Engineer: The target is a YbaB/EbfC family nucleoid-associated protein from Streptosporangiaceae.

Target sequence: MTTTPPRTGDPELDHALAELAARTTRLEEVSRLLSETTGRGESAGGQVAVELSATGSLAALHLDPRALRLGSHGLEEAITEAFRRAEEDVARRSHDLARTAFDP

Starting minibinder sequence: MRVRRALRENKEVLDEFLRGLGEMAELDMAHAMEGRDVLIDLLREYGREVREAAEAGDRDRAERVSRRFARKQRRALRRLRRTTREVAREIARQ

Analyst: The structures and the changes in binding are all predictions, not measurements.

Engineer: The first trial is V50L, in the binder's second helix. What happens?

Analyst: Predicted affinity increases greatly, and this variant becomes the reference. Val50 and Leu50 both lie against target Leu17, but leucine reaches farther and may fill that hydrophobic space better. Binder Arg51 now meets Leu17 too, while target Leu13 trades binder Val3 and Leu7 for Ala54. Binder Lys11 also leaves the like charge of target Arg23 for a salt bridge with target Glu19.

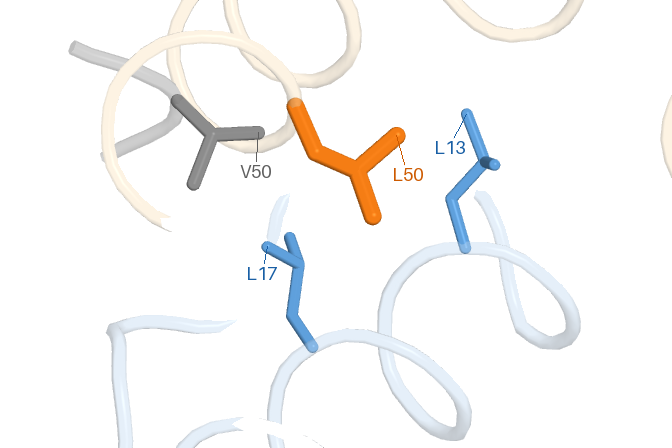
V50L with target Leu13 and Leu17, showing the old side chain in gray, the new one in orange and target residues in blue. The close-ups each come from a single predicted structure, whose polar contacts are dashed; a bond that most other predictions lack is treated as absent in the text.

Engineer: What does L14Q do in the first helix?

Analyst: It leaves predicted binding about the same, so the reference keeps Leu14. The leucine rests against target Arg23, and glutamine preserves that contact while adding a hydrogen bond. Such a bond may bring little net gain because both partners could otherwise bond to water.

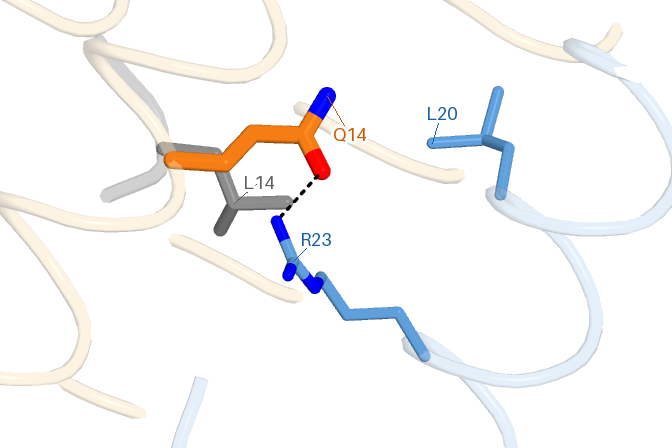
L14Q beside target Leu20 and Arg23.

Engineer: And R59E, in the third helix?

Analyst: That is predicted to impair binding, and it is not kept. Binder Arg59 forms salt bridges with target Asp10 and Glu12, whereas glutamate finds no lasting partner. The contact between binder Ala62 and target Leu13 goes as well. In this reference, giving up a positive charge beside an acidic patch plausibly contributes to the cost.

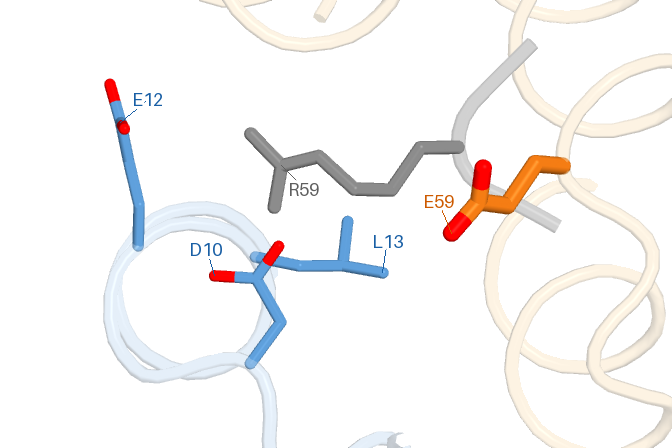
R59E with target Asp10, Glu12 and Leu13.

Engineer: How does E26R, a charge reversal in the first helix, fare?

Analyst: It is predicted to be harmless, with no gain to carry forward. Binder Glu26 touches target His95 and hydrogen-bonds to it; arginine keeps the contact without the bond. That suggests this hydrogen bond is dispensable.

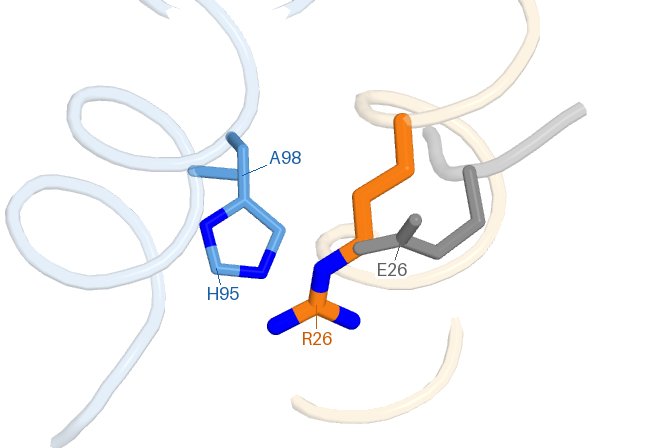
E26R near target His95 and Ala98.

Engineer: What about L39I in the second helix?

Analyst: Predicted affinity hardly moves, and Leu39 stays. Leucine sits against target Leu27, while isoleucine, which branches closer to the backbone, only grazes it. Binder Leu18 picks up contact with Leu27, which may make up the difference.

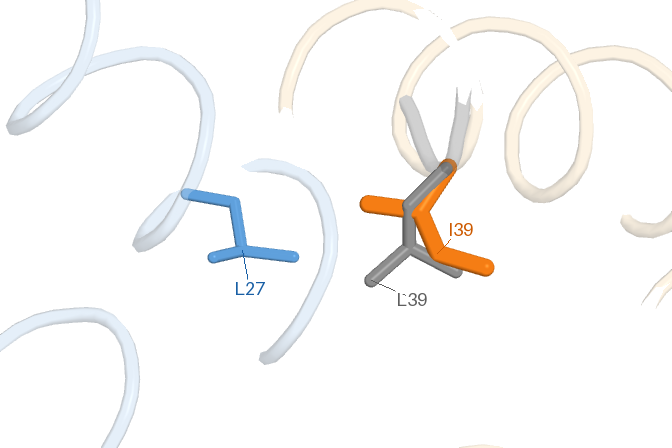
L39I next to target Leu27.

Engineer: Farther along that helix, what comes of R51L?

Analyst: By the model, it is about as likely to bind, so the reference stands. Either side chain contacts target Leu17, suggesting that arginine's hydrocarbon stem serves as well as leucine. Elsewhere, the salt bridges from binder Lys11 and Asp15 to target Glu19 and Arg23 disappear, perhaps offset by new packing such as binder Met33 against target Val30.

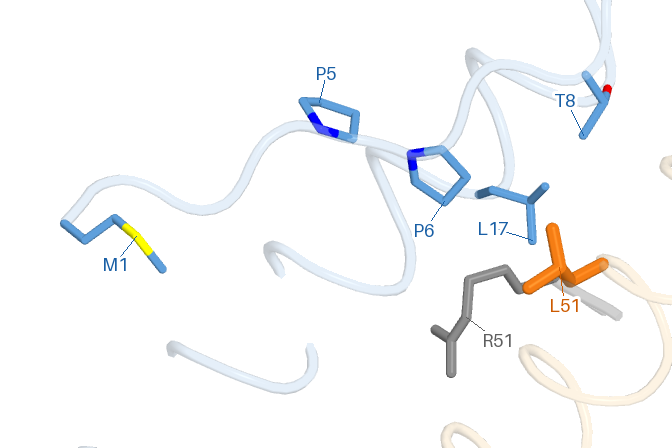
R51L with target Pro5, Pro6, Thr8 and Leu17.

Engineer: The next trial pairs D15Y in the first helix with M29Y in the second. What is the result?

Analyst: Predicted affinity decreases, and neither substitution is kept. Binder position 15 exchanges a salt bridge with target Arg23 for contact with target Pro104. Position 29 still meets target Ser94 but swaps Ala98 for Leu34, and neighbouring binder Ala30 loses target Thr55. The bulky rings may disturb the fit, though this trial cannot assign the loss to either one.

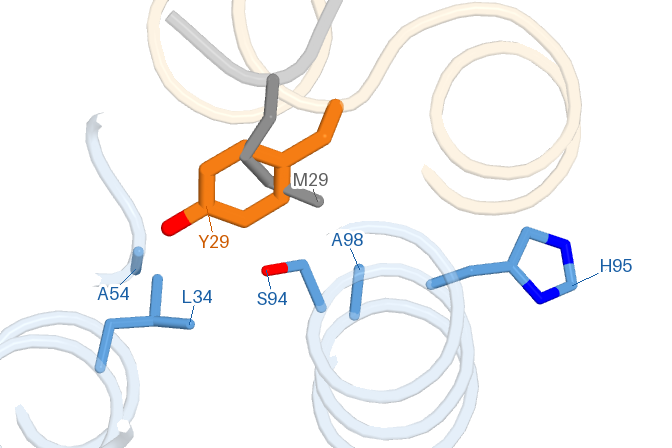
M29Y among target Leu34, Ala54, Ser94, His95 and Ala98.

Engineer: What does R36Y do in the second helix?

Analyst: It is predicted to improve binding, and it joins Leu50 in the new reference. Binder Arg36 hydrogen-bonds to target Ser31, including its backbone; tyrosine instead lies against target Leu27 and Leu34. A ring probably suits those leucines better than a charged group does. Binder Asp37 takes over hydrogen bonding to Ser31, although binder Leu21 loses touch with target Phe102.

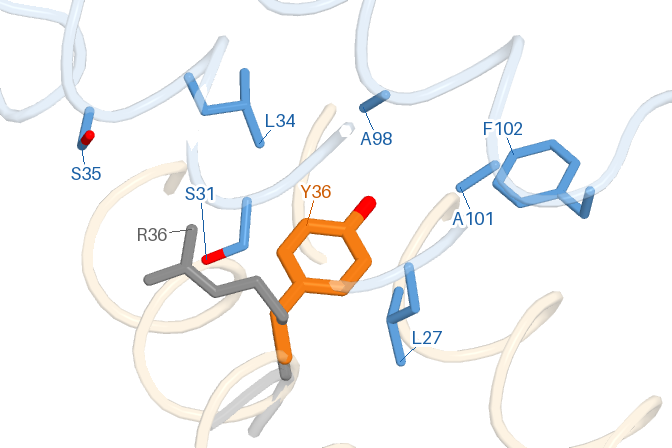
R36Y with target Leu27, Ser31, Leu34 and Phe102.

Engineer: And M1S at the binder's amino terminus, together with Y36L?

Analyst: The pair is more likely to bind, by the model, so both enter the reference. Leu36 keeps target Leu27, gives up Leu34, and meets Ser31 and Phe102, while binder Leu21 regains Phe102. Met1 has no stable target contact, and Ser1 only brushes target Glu12. The contacts suggest that leucine fits this largely nonpolar patch well, but neither substitution is tested alone, so the gain belongs to the pair.

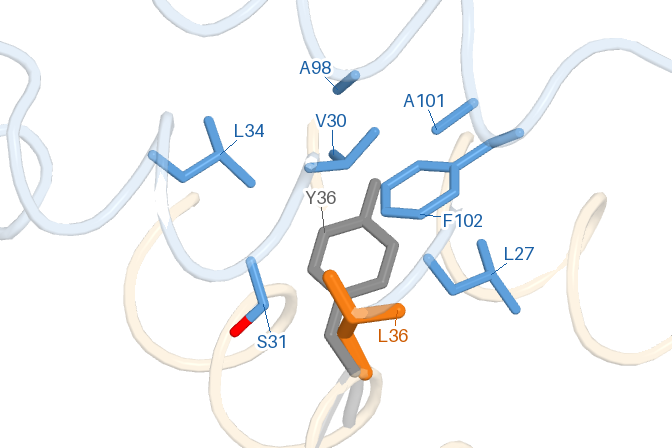
Y36L among target Leu27, Val30, Ser31, Leu34 and Phe102.

Engineer: How about R19H in the first helix with E55F in the second?

Analyst: Predicted binding is essentially unchanged, and so is the reference. Binder Arg19 skims target Phe102 and Pro104, and histidine skims only Phe102. Binder Glu55 has no consistent partner, and phenylalanine just reaches target Arg7 and Thr8. Both positions seem too peripheral to bury much surface.

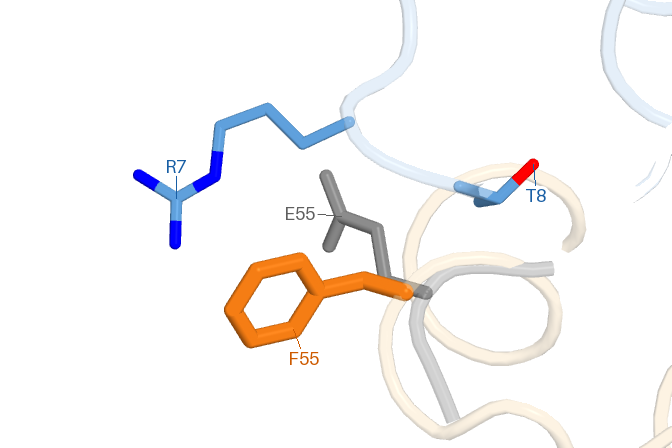
E55F near target Arg7 and Thr8.

Engineer: What follows from L18V in the first helix?

Analyst: The substitution is predicted to be harmless, but it is not adopted. Binder Leu18 spans target Leu27 and Phe102, whereas the shorter valine reaches only Phe102. Binder Leu39 regains contact with Leu27 and binder Leu36 adds target Val30, so nearby hydrophobic side chains appear able to compensate.

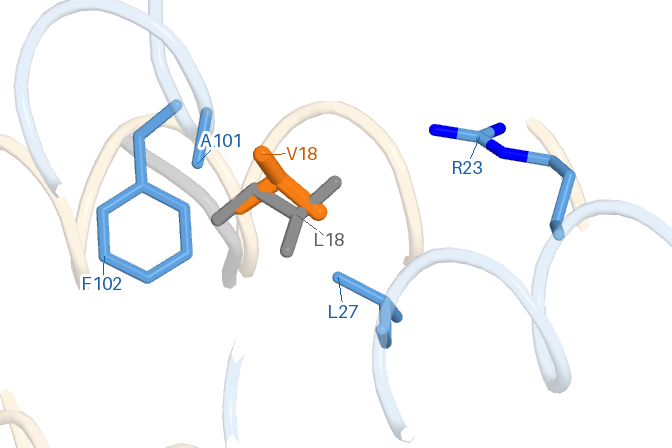
L18V with target Arg23, Leu27, Ala101 and Phe102.

Engineer: What does E55L do by itself?

Analyst: Predicted affinity holds level, and Glu55 remains. Neither glutamate nor leucine makes a persistent target contact from this spot in the second helix. Added hydrophobicity presumably earns nothing without a surface to cover.

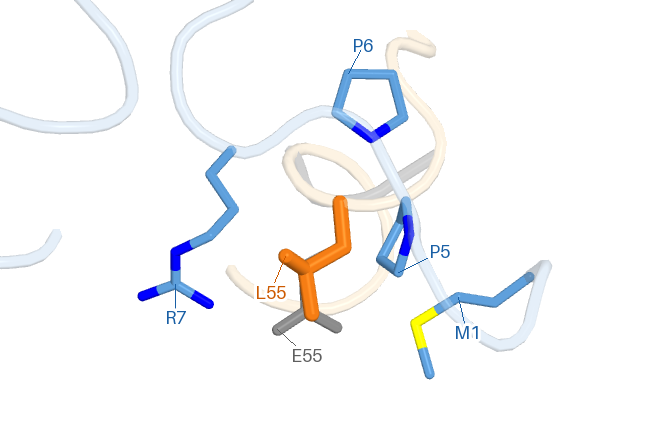
E55L with target Met1, Pro5, Pro6 and Arg7.

Engineer: And D15A combined with Y46N, in the first and second helices?

Analyst: Together they are neutral for predicted binding, and the reference stays. Alanine removes binder Asp15's salt bridge with target Arg23 and makes no steady contact in its place. Asparagine still meets target Leu20, as binder Tyr46 does. Neither the bridge nor the aromatic ring looks essential, at least in this combination.

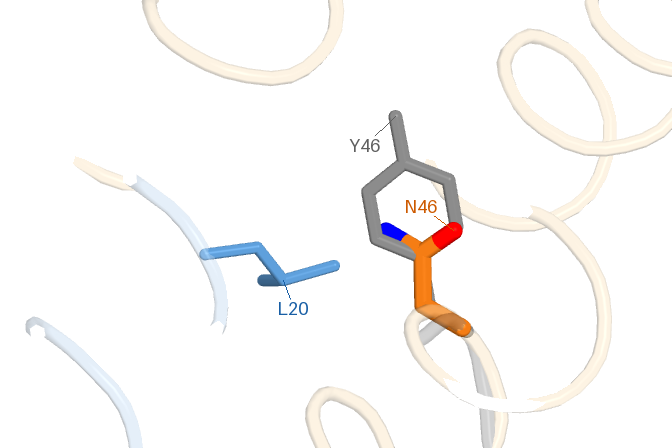
Y46N beside target Leu20.

Engineer: Back at binder position 51, how does R51S do?

Analyst: The model finds it no more or less likely to bind, so Arg51 is retained. Even the small serine maintains contact with target Leu17. Taken with R51L, this suggests that the contact depends more on where the helix sits than on side-chain length or charge.

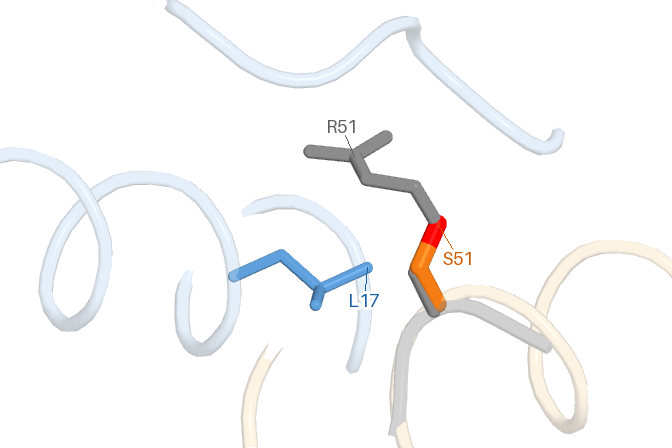
R51S next to target Leu17.

Engineer: What happens when R59E is made in the current reference?

Analyst: This time predicted affinity is about the same, and Arg59 stays. The salt bridges to target Asp10 and Glu12 vanish again, and glutamate sits near the like charge of Asp10. Binder Leu7 and Leu50 gain contact with target Leu13 as binder Ala62 loses it. The reference now carries Ser1 and Leu36 and may tolerate the loss better, but the contacts do not clearly explain the differing outcomes.

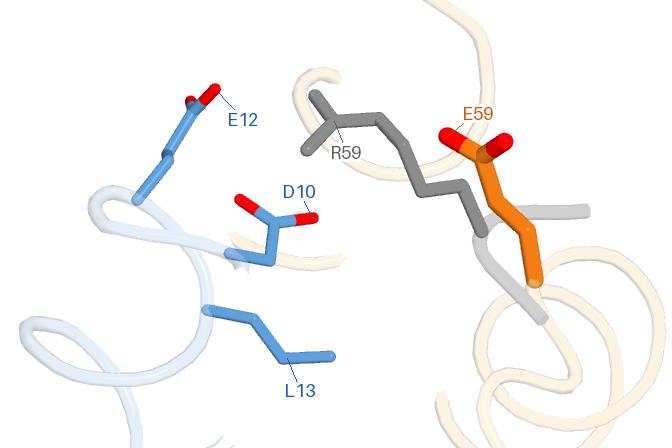
R59E beside target Asp10, Glu12 and Leu13.

Engineer: What about D15Q together with R51A?

Analyst: They are predicted to neither improve nor impair binding, and are not carried forward. Glutamine loses the salt bridge to target Arg23 and only brushes target Pro104, while binder Leu14 also parts from Arg23. Ala51 still touches target Leu17, further evidence that a short side chain suffices there.

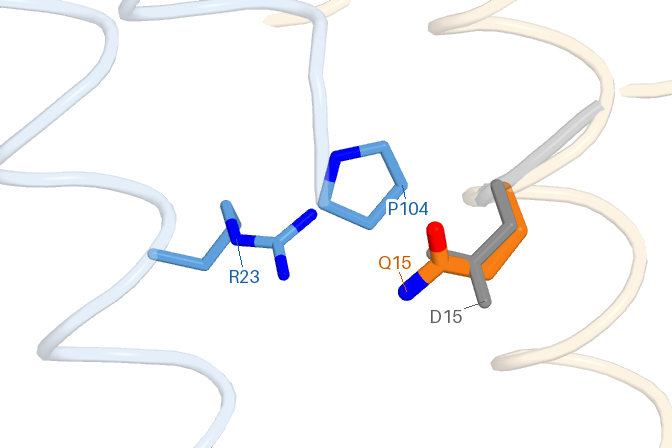
D15Q with target Arg23 and Pro104.

Engineer: And D15N alone?

Analyst: There is no appreciable change in predicted affinity, so Asp15 remains. Asparagine has nearly the shape of aspartate without the charge, and the salt bridge with target Arg23 fades to a glancing contact. This isolates the bridge and suggests it adds little, perhaps because water competes for both charges.

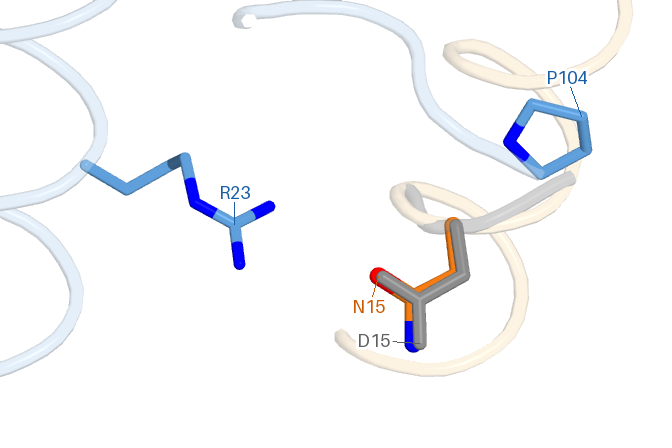
D15N near target Arg23 and Pro104.

Engineer: How do L14A in the first helix and I40L in the second fare together?

Analyst: The pair is predicted to be harmless but no help, leaving the reference as it is. Alanine gives up most of binder Leu14's contact with target Arg23. Leu40 keeps Ile40's contacts with target Leu27 and Glu28 and adds Thr24, while binder Leu43 shifts from Thr24 to Arg23. The effects may each be small, or they may cancel.

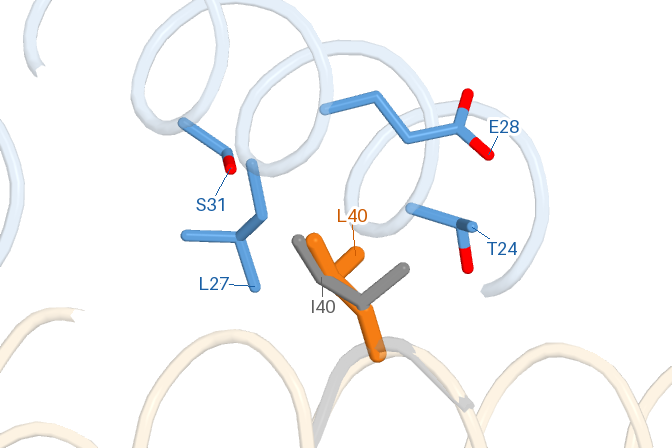
I40L among target Thr24, Leu27, Glu28 and Ser31.

Engineer: Which design comes out best overall?

Analyst: The one carrying V50L, M1S and R36L, the last by way of tyrosine. By the model it is far more likely to bind than the start, and its interface is predicted with confidence.

Final sequence: SRVRRALRENKEVLDEFLRGLGEMAELDMAHAMEGLDVLIDLLREYGRELREAAEAGDRDRAERVSRRFARKQRRALRRLRRTTREVAREIARQ

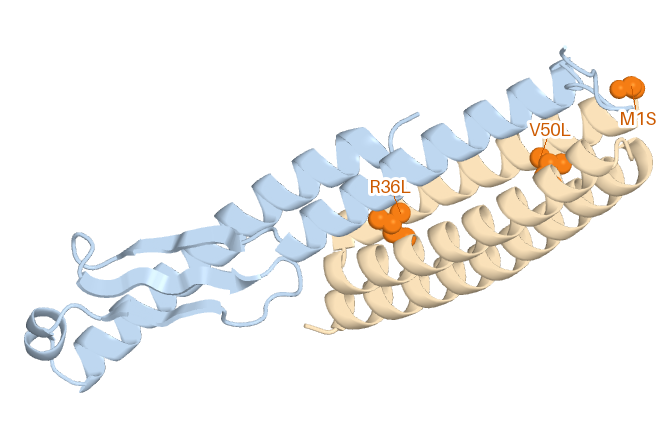
The final complex, with the target in pale blue, the binder in pale orange and the side chains that differ from the start as orange spheres.

Engineer: So what does this target want from a binder?

Analyst: The predictions favor hydrophobic side chains along the target's leucine-rich helical face, from Leu13 to Leu34, and against Phe102. The clearest preferences are in the binder's second helix. At position 50, facing target Leu17, leucine is strongly favored over valine. At position 36, by target Leu27, tyrosine is favored over arginine, and leucine does better still when paired with Ser1.

Binder Leu18, Leu21, Met29, Met33, Ile40 and Leu43 extend that nonpolar surface, with valine tolerated at 18 and, alongside L14A, leucine at 40. Around it, binder Arg4, Lys11 and Arg44 pair with target Glu12, Glu19 and Glu28, and binder Asp37 bonds to target Ser31, though no trial substitutes those residues. Arginine is the safer choice at 59, opposite target Asp10 and Glu12, since glutamate is predicted to be harmful in one background and harmless in another.

Binder position 15 accepts small or polar neutral residues, position 51 accepts varied side chains, and extra hydrophobicity at 55 brings no predicted gain. The predictions argue against valine at 50, arginine at 36, a negative charge at 59, and tyrosines at 15 and 29 together.